Target, a beta-lactamase from Persephonella sp.: MLISIEKNILKSLFIFLLFSMLFNSFGEEIEIDEETSIELKRFERACEHGDAEGCNTAASILFSFEIYNEAFFLFKKGCDKLNNAISCYNVGDFFFNGYGSVSKNESKAIKYWKKACEFSIKSNEKYCGGCYSLGNLYLHKNAPKKALYYFSLDCSKDCCEACFEIEDMYKNRLISKREFFNIKNKNKITFETCDFIKKLSDSRSHTEE

Starting design, a 69-residue minibinder: MDEELLEELAENFDEVVEYVRKRFKRKGVLKISEYDAMAEALKINYDYVQEVGSDVTLEEIEEAIERRI

Backbone model:
């Protein structure tokens, strides 16, 4: 009788562990291969020890498997406790898009994108981040002066997309010639590089796939 | 600008973009345009080629990206 009960308990625990380890934020069954699972645990531990890159890497893996609530928790830790610009940017995106159980909240998206923008200015990292996202938001809200301000911050950090948005604002008469050429002259090398790469992209000779 | 580097990046445009995107995604940068990905690849490899002054292959381009991202 006791041996039979122990066998049933072990079987139930085994099924429960397999079942509970395989579900995403939509309640869908997923598989994480052993190598990725080992990496995820390594970066989760790094995050616990205050490594913001560990937080970002672990959260990125979870996000790619649509395990959104756990990804959000790690991004939020990297932002709130570790002042990481990439972490804050992703928290802003969660509030903007409403992933998992996180409800859409524009005010919180703005709050976290502002933190991301501020922290990215202090670092030497060069990506389109919170400043660029704020630029897009204020452009959509028909606030071109604010949009230009934020796009200019990321354009100066070699974000091609932000520089292209400034060009488009000029073409659409949302900013003056003086405003545009002041920014273009301050960022001449970036504009030249980005324009060259756009020409390479446009000149590819045929449709792939 | 190194003509050989530019030719190799242009010939392998889509593969270089995908490699940069993969490397950035692991750092938590979940979205990056092809323009920003290629700009980063160009900057990384331009500095490397100026230091070593050698022919550039796709494998060397990807290795330099891996070390920086």
């Amino acid at each position: 009788m006791l041996i039979s009960i122990e066998k049933n308990i072990l079987k139930s625990l085994f099924i429960f562990l397999l079942f509970s380890m395989l579900f995403n934020s939509f309640g869908e069954e997923i598989e994480i291969d052993e190598e990725t699972s080992i990496e995820l645990k390594r970066f989760e531990r790094a995050c616990e020890h205050g490594d913001a890159e560990g937080c970002n890497t672990a959260a990125s893996i979870l996000f790619s498997f649509e395990i959104y609530n756990e990804a959000f928790f790690l991004f939020k830790k990297g932002c709130d406790k570790l002042n990481n610009a990439i972490s804050c940017y992703n928290v802003g995106d969660f509030f903007f898009n409403g992933y998992g159980s996180v409800s859409k909240n524009e005010s919180k998206a703005i709050k976290y994108w502002k933190k991301a923008c501020e922290f990215s200015i202090k670092s030497n990292e060069k990506y389109c981040g919170g400043c660029y996202s704020l630029g897009n938001l204020y452009l959509h809200k028909n606030a071109p002066k604010k949009a230009l301000y934020y796009f200019s911050l990321d354009c100066s950090k070699d974000c091609c997309e932000a520089c292209f948005e400034i060009e488009d604002m000029y073409k659409n008469r949302l900013i003056s010639k003086r405003e545009f050429f002041n920014i273009k002259n301050k960022n001449k090398i970036t504009f030249e590089t980005c324009d060259f790469i756009k020409k390479l992209s446009d000149s590819r000779s045929h449709t792939e796939e | 600008m190194d003509e050989e580097l530019l030719e190799e990046l242009a010939e392998n445009f889509d593969e270089v973009v995908e490699y940069v995107r993969k490397r950035f995604k692991r750092k938590g940068v979940l979205k990056i345009s092809e323009y920003d990905a290629m700009a980063e690849a160009l900057k990384i490899n331009y500095d490397y080629v100026q230091e070593v002054g050698s022919d550039v292959t796709l494998e060397e381009i990807e290795e330099a990206i891996e070390r920086r991202i």

The site on the target was mostly helical. One part included Thr57, Ser60, Phe63, Phe75, Ile86 and Asn90, and another included Cys160, Glu161, Phe164 and the stretch from Thr193 to Arg204. Loops contributed Glu125 to Cys128, along with Asp158 and Cys159. All structures and effects here were computed, by comparing predicted interfaces, and none was measured. Each trial made one swap in the baseline, the best design up to that point.

Trial 1 was Y35I. The bottom line was much poorer predicted binding. Tyr35, in the binder's second helix, had rested against the target's Phe164, Ile197 and Lys198. Isoleucine kept Phe164 and Ile197 and met Cys160, but did not reach Lys198. Elsewhere, binder Lys31 gained a salt bridge to target Asp93, while binder Val29 left target Tyr127. Isoleucine branches close to the backbone and may have fitted this spot awkwardly, though the contacts alone did not account for so large a drop.

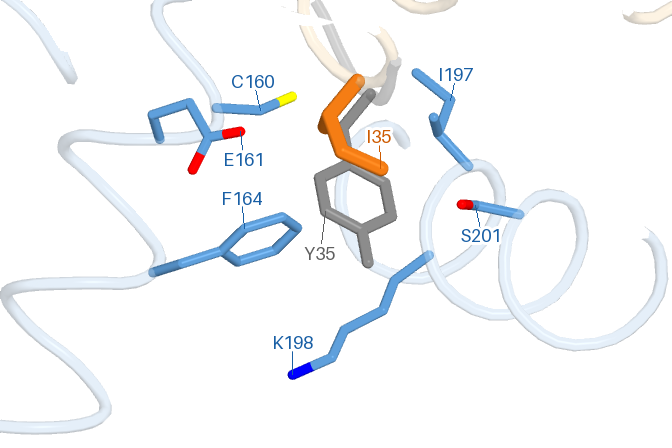
Y35I beside target Phe164, Ile197 and Lys198, with the old side chain in gray, the new one in orange and target residues in blue. These views use one predicted model apiece and draw its polar contacts as dashes; the text goes by what most predictions agree on, which may be fewer bonds.

Trial 2 was E40P, and computed binding came out far weaker than for the baseline. Glu40, also in the second helix, had only grazed target Lys126, and proline made no lasting contact. So small a loss seemed an unlikely cause. Proline lacks the amide hydrogen needed for helical hydrogen bonding, so it probably strained a helix that held several interface residues.

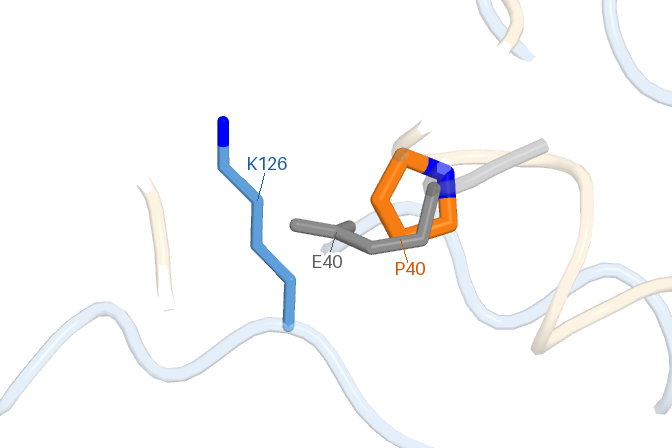
E40P, shown with target Lys126.

Trial 3 was D14Y, which would be expected to come out level with the baseline if tested. Asp14, in the binder's first helix, had formed a salt bridge with target Arg204 but also sat near the like-charged Glu208. Tyrosine gave up both and lay against Arg204 instead. Binder Phe13 lost contacts, while binder Met38, Glu62 and Ile65 gained some around target Phe196 and Leu200. The changes apparently cancelled, and Asp14 stayed.

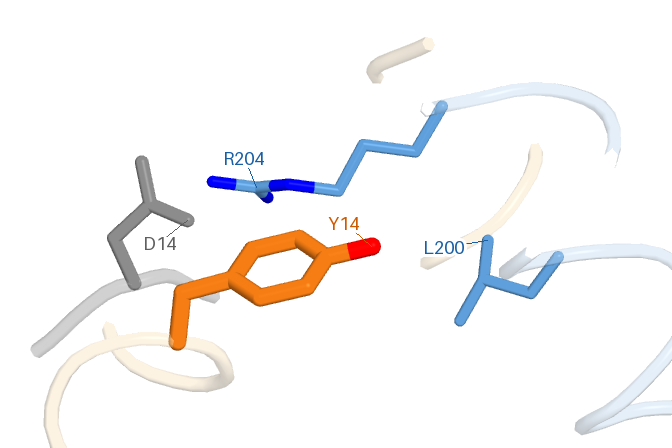
D14Y near target Leu200 and Arg204, with the old binder laid onto the new pose.

Trial 4 was A37V. Carrying it, the design was predicted to be a stronger binder than the baseline. Neither alanine nor valine at this second-helix position held any regular contact with the target, so the effect was presumably indirect. Binder Lys27 gained a salt bridge to target Glu125, and binder Tyr35 and Asp36 met target Glu161 and Cys128, respectively, while binder Phe13 and Lys25 lost contacts. The larger side chain may have adjusted how the binder sat. A37V was carried forward.

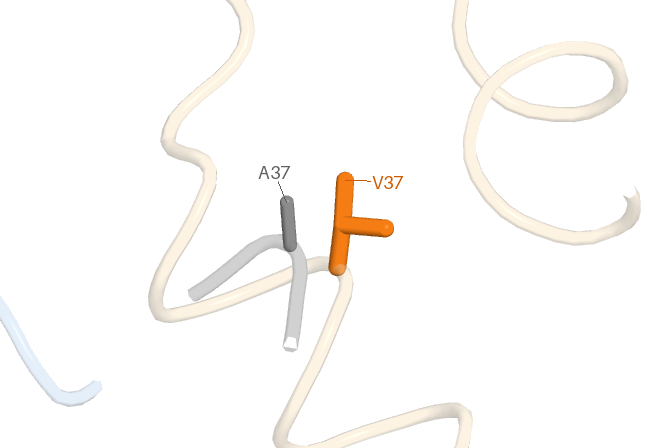
A37V, with no target residue close enough to be drawn.

Trial 5 was D36A, and the modelled interaction lost strength against the baseline. Asp36, near the start of the second helix, had touched target Cys128 and hydrogen-bonded to the backbone of Cys160. Alanine did neither, and binder Val29 and Ser33 also lost their packing against target Tyr127 and Glu161. A carboxylate can accept a hydrogen bond from an exposed backbone amide, and that link probably helped locate the helix.

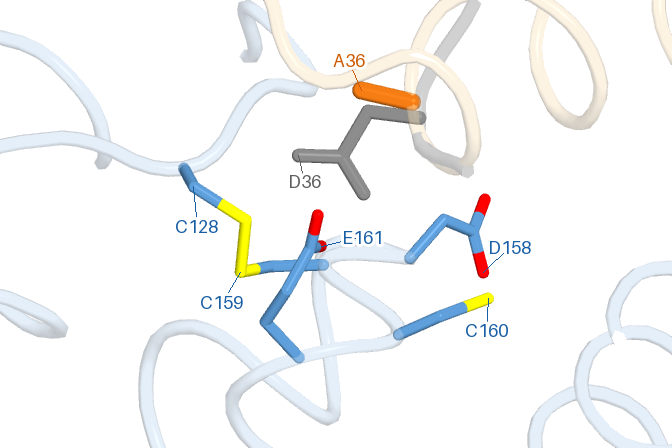
D36A, shown with target Cys128, Cys160 and Glu161.

Trial 6 was A39F. Assessed for binding to the target, this variant was predicted to bind more strongly than the baseline. Ala39, in the second helix, had merely skimmed target Asp158, Cys160 and Ile197. Phenylalanine settled against them and extended to Thr190, Thr193 and Cys194, while binder Leu42 gained contact with Ile197. The ring appeared to fill a largely nonpolar hollow that a methyl group had left open. A39F joined A37V in the baseline.

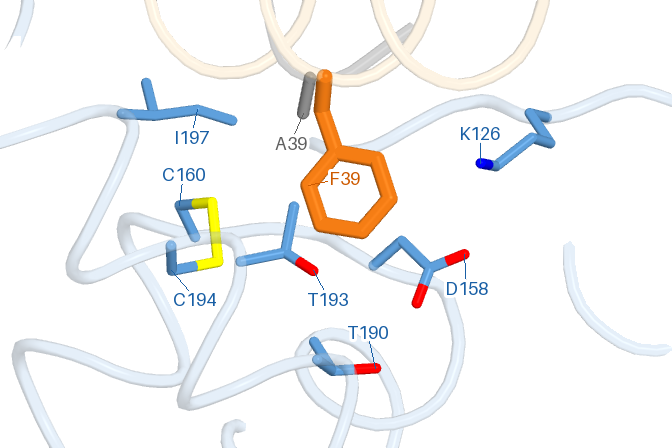
A39F among target Asp158, Cys160, Thr190, Thr193, Cys194 and Ile197.

Trial 7 was G28N, and in the prediction it came down to poorer binding. Gly28, in the loop between the binder's first two helices, had lain lightly against target Asn56, Thr57, Ser60, Ile86 and Asn90. Asparagine kept faint contact with all but Asn90, and its neighbours suffered. Binder Arg26 lost its backbone hydrogen bond to target Thr57, and binder Leu30 came away from target Ser60 and Phe63. The loop probably needed glycine's small size or backbone freedom to lie this close.

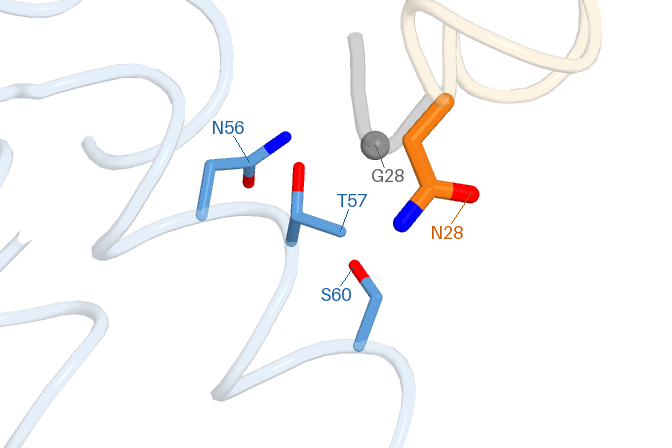
G28N next to target Asn56, Thr57 and Ser60.

Trial 8 was F39Q, with which modelled binding came out much weaker than for the baseline. Glutamine hydrogen-bonded to target Lys126 and the backbone of Asp158, and still touched Cys160. However, it gave up the ring's contacts with Thr190, Thr193, Cys194 and Ile197, and binder Leu42 lost Ile197 too. New hydrogen bonds, which must compete with water, apparently could not repay the lost nonpolar burial.

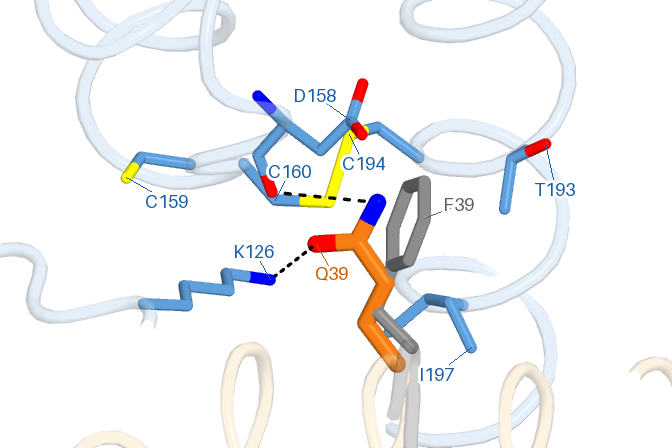
F39Q, shown with target Lys126, Asp158, Cys160, Thr193, Cys194 and Ile197.

Trial 9 was L42M, predicted to finish level with the baseline in a test. Leu42, farther along the second helix, had leaned on target Phe196 and Ile197, whereas methionine only brushed Phe196. The thinner contact carried no clear cost, suggesting that this position was a minor contributor. Leu42 was retained.

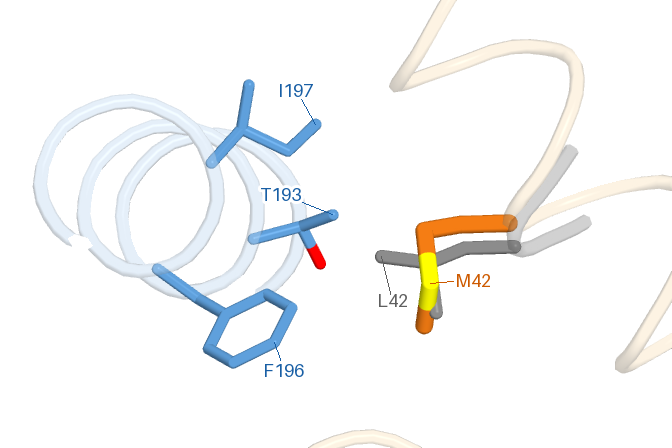
L42M near target Thr193, Phe196 and Ile197.

Trial 10 was Y35L, and the design carrying it was computed to bind no differently from the baseline. Leucine met the same target residues as tyrosine had in this baseline: Cys160, Glu161, Phe164 and Ile197. Binder Phe39 and Leu42 lost contact with Ile197, without evident penalty. An aromatic ring thus seemed dispensable here. Leucine and tyrosine both branch farther from the backbone than isoleucine does, which may explain the contrast with Y35I, although that swap was made on an earlier baseline. Tyr35 stayed.

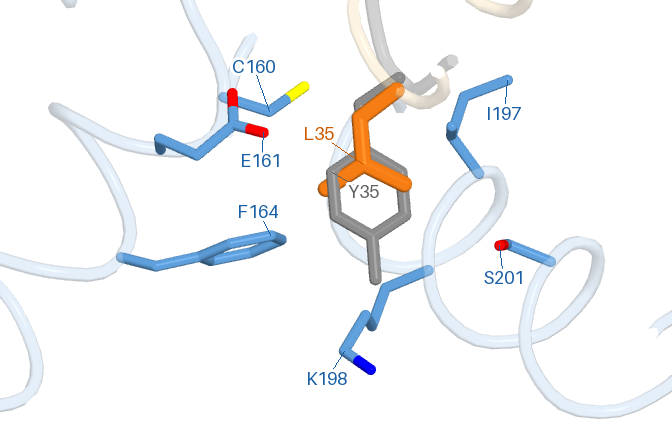
Y35L, shown with target Cys160, Glu161, Phe164 and Ile197.

Trial 11 was F39Y, and the predicted interaction kept the strength of the baseline. Tyrosine preserved the ring's contacts with target Asp158, Cys160, Thr193, Cys194 and Ile197, dropped Thr190, and added a hydrogen bond to Asp158. Taken with the alanine and glutamine results, this suggested that filling the hollow with a ring mattered and that an extra polar link added little. Phe39 was kept.

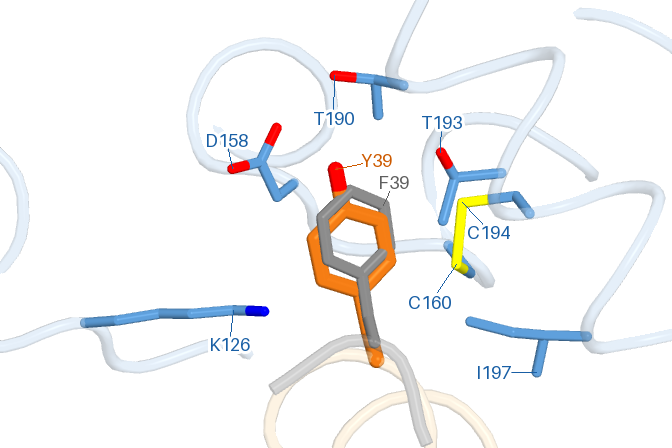
F39Y among target Asp158, Cys160, Thr190, Thr193, Cys194 and Ile197.

Trial 12 was G28D, and the variant was predicted to bind the target far less strongly than the baseline. Aspartate kept none of glycine's light contacts. As with asparagine, binder Arg26 lost its hydrogen bond to target Thr57 and binder Leu30 left target Ser60 and Phe63, though here it found Ile86. Both results pointed to a loop disturbed by an added side chain. The cost of taking a charge out of water may have made aspartate worse.

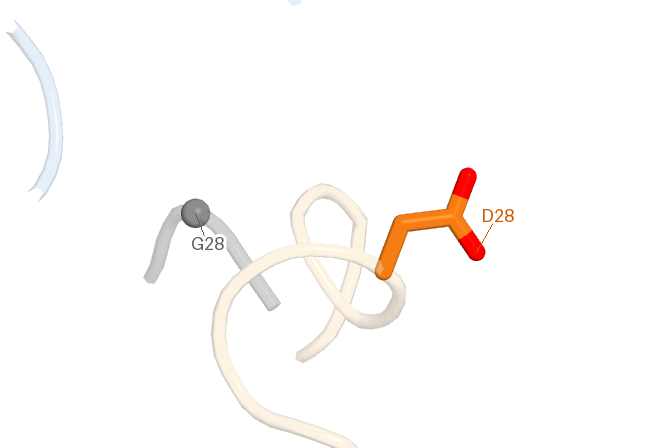
G28D, with the old binder laid onto the new pose and no target residue close enough to be drawn.

Trial 13 was M38L. The upshot was improved predicted binding. Met38, in the second helix, had contacted target Ile197 and Leu200. Leucine held both and added Ser201 and Arg204, so its compact, less flexible side chain probably fitted this face of the target helix more closely. The gain came even though binder Arg21 neared the like-charged Arg204 and binder Phe39 and Leu42 lost a little contact. M38L entered the baseline.

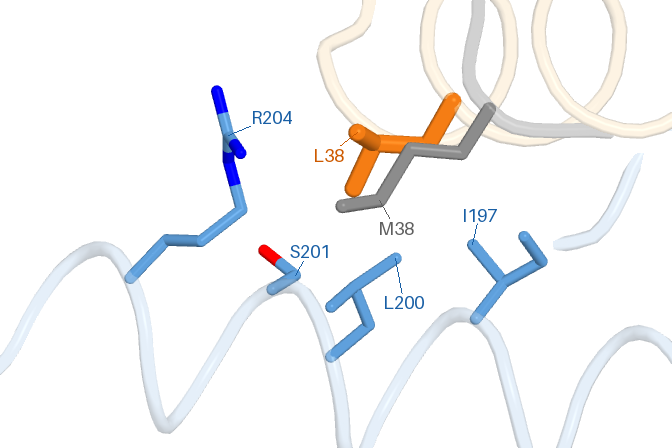
M38L against target Ile197, Leu200, Ser201 and Arg204.

Trial 14 was E62G, and binding was computed to be weaker than for the baseline. Glu62, in the binder's third helix, had lain against target Phe196, presumably through the nonpolar stem of its side chain. Glycine lost that contact. Binder Ile65 also left Phe196, and binder Leu38 and Ile69 left target Leu200. Glycine tends to destabilize helices, so the swap may have loosened this whole edge of the interface.

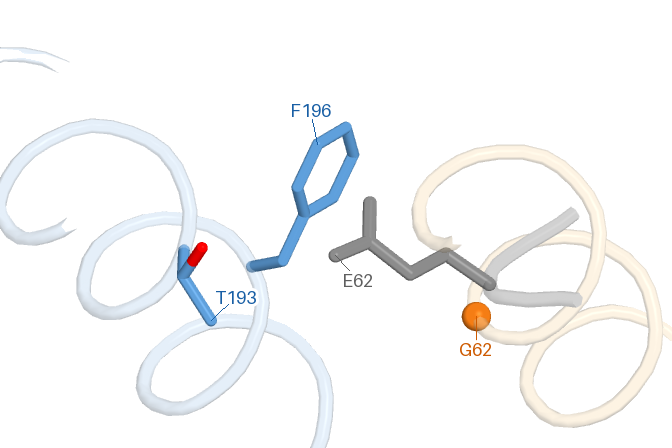
E62G, shown with target Thr193 and Phe196.

Trial 15 was E34D, expected to come out even with the baseline if tested. Glu34, at the start of the second helix, was in only slight contact with target Ser201 and Arg204 in this baseline. The shorter aspartate hydrogen-bonded to Ser201, but that probably exposed bond brought no clear benefit. Glu34 stayed.

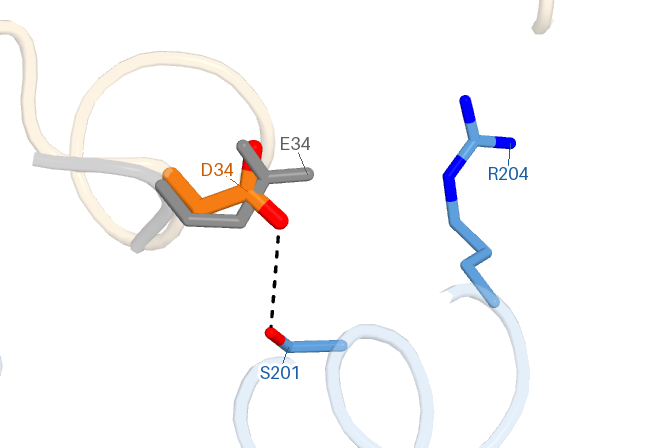
E34D near target Ser201 and Arg204.

The best design overall carried A37V, M38L and A39F. It had a confidently modelled interface and was predicted to bind far better than the starting design.

Final design: MDEELLEELAENFDEVVEYVRKRFKRKGVLKISEYDVLFEALKINYDYVQEVGSDVTLEEIEEAIERRI

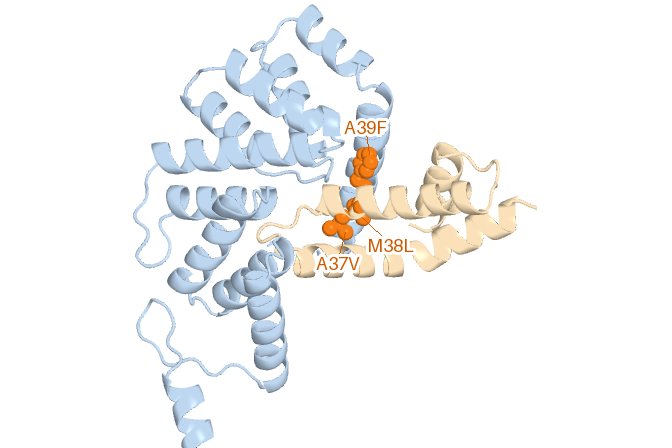
The whole final complex, with the target in pale blue, the binder in pale orange and the side chains that differ from the start as orange spheres.

For this target, the predictions favored a second helix presenting well-fitted nonpolar side chains around target Ile197. That meant phenylalanine or tyrosine at binder position 39, leucine at 38, and tyrosine or leucine at 35. They also favored Asp36 beside target Cys128 and Cys160, and Val37, whose benefit seemed indirect. On either side, they favored Gly28, which appeared to let binder Leu30 reach target Ser60 and Phe63, and Glu62 against target Phe196. Positions 14, 34 and 42 tolerated the one alternative tried at each. The predictions argued against isoleucine at 35, alanine at 36, asparagine or aspartate at 28, proline at 40, glycine at 62, and trading the ring at 39 for glutamine's hydrogen bonds.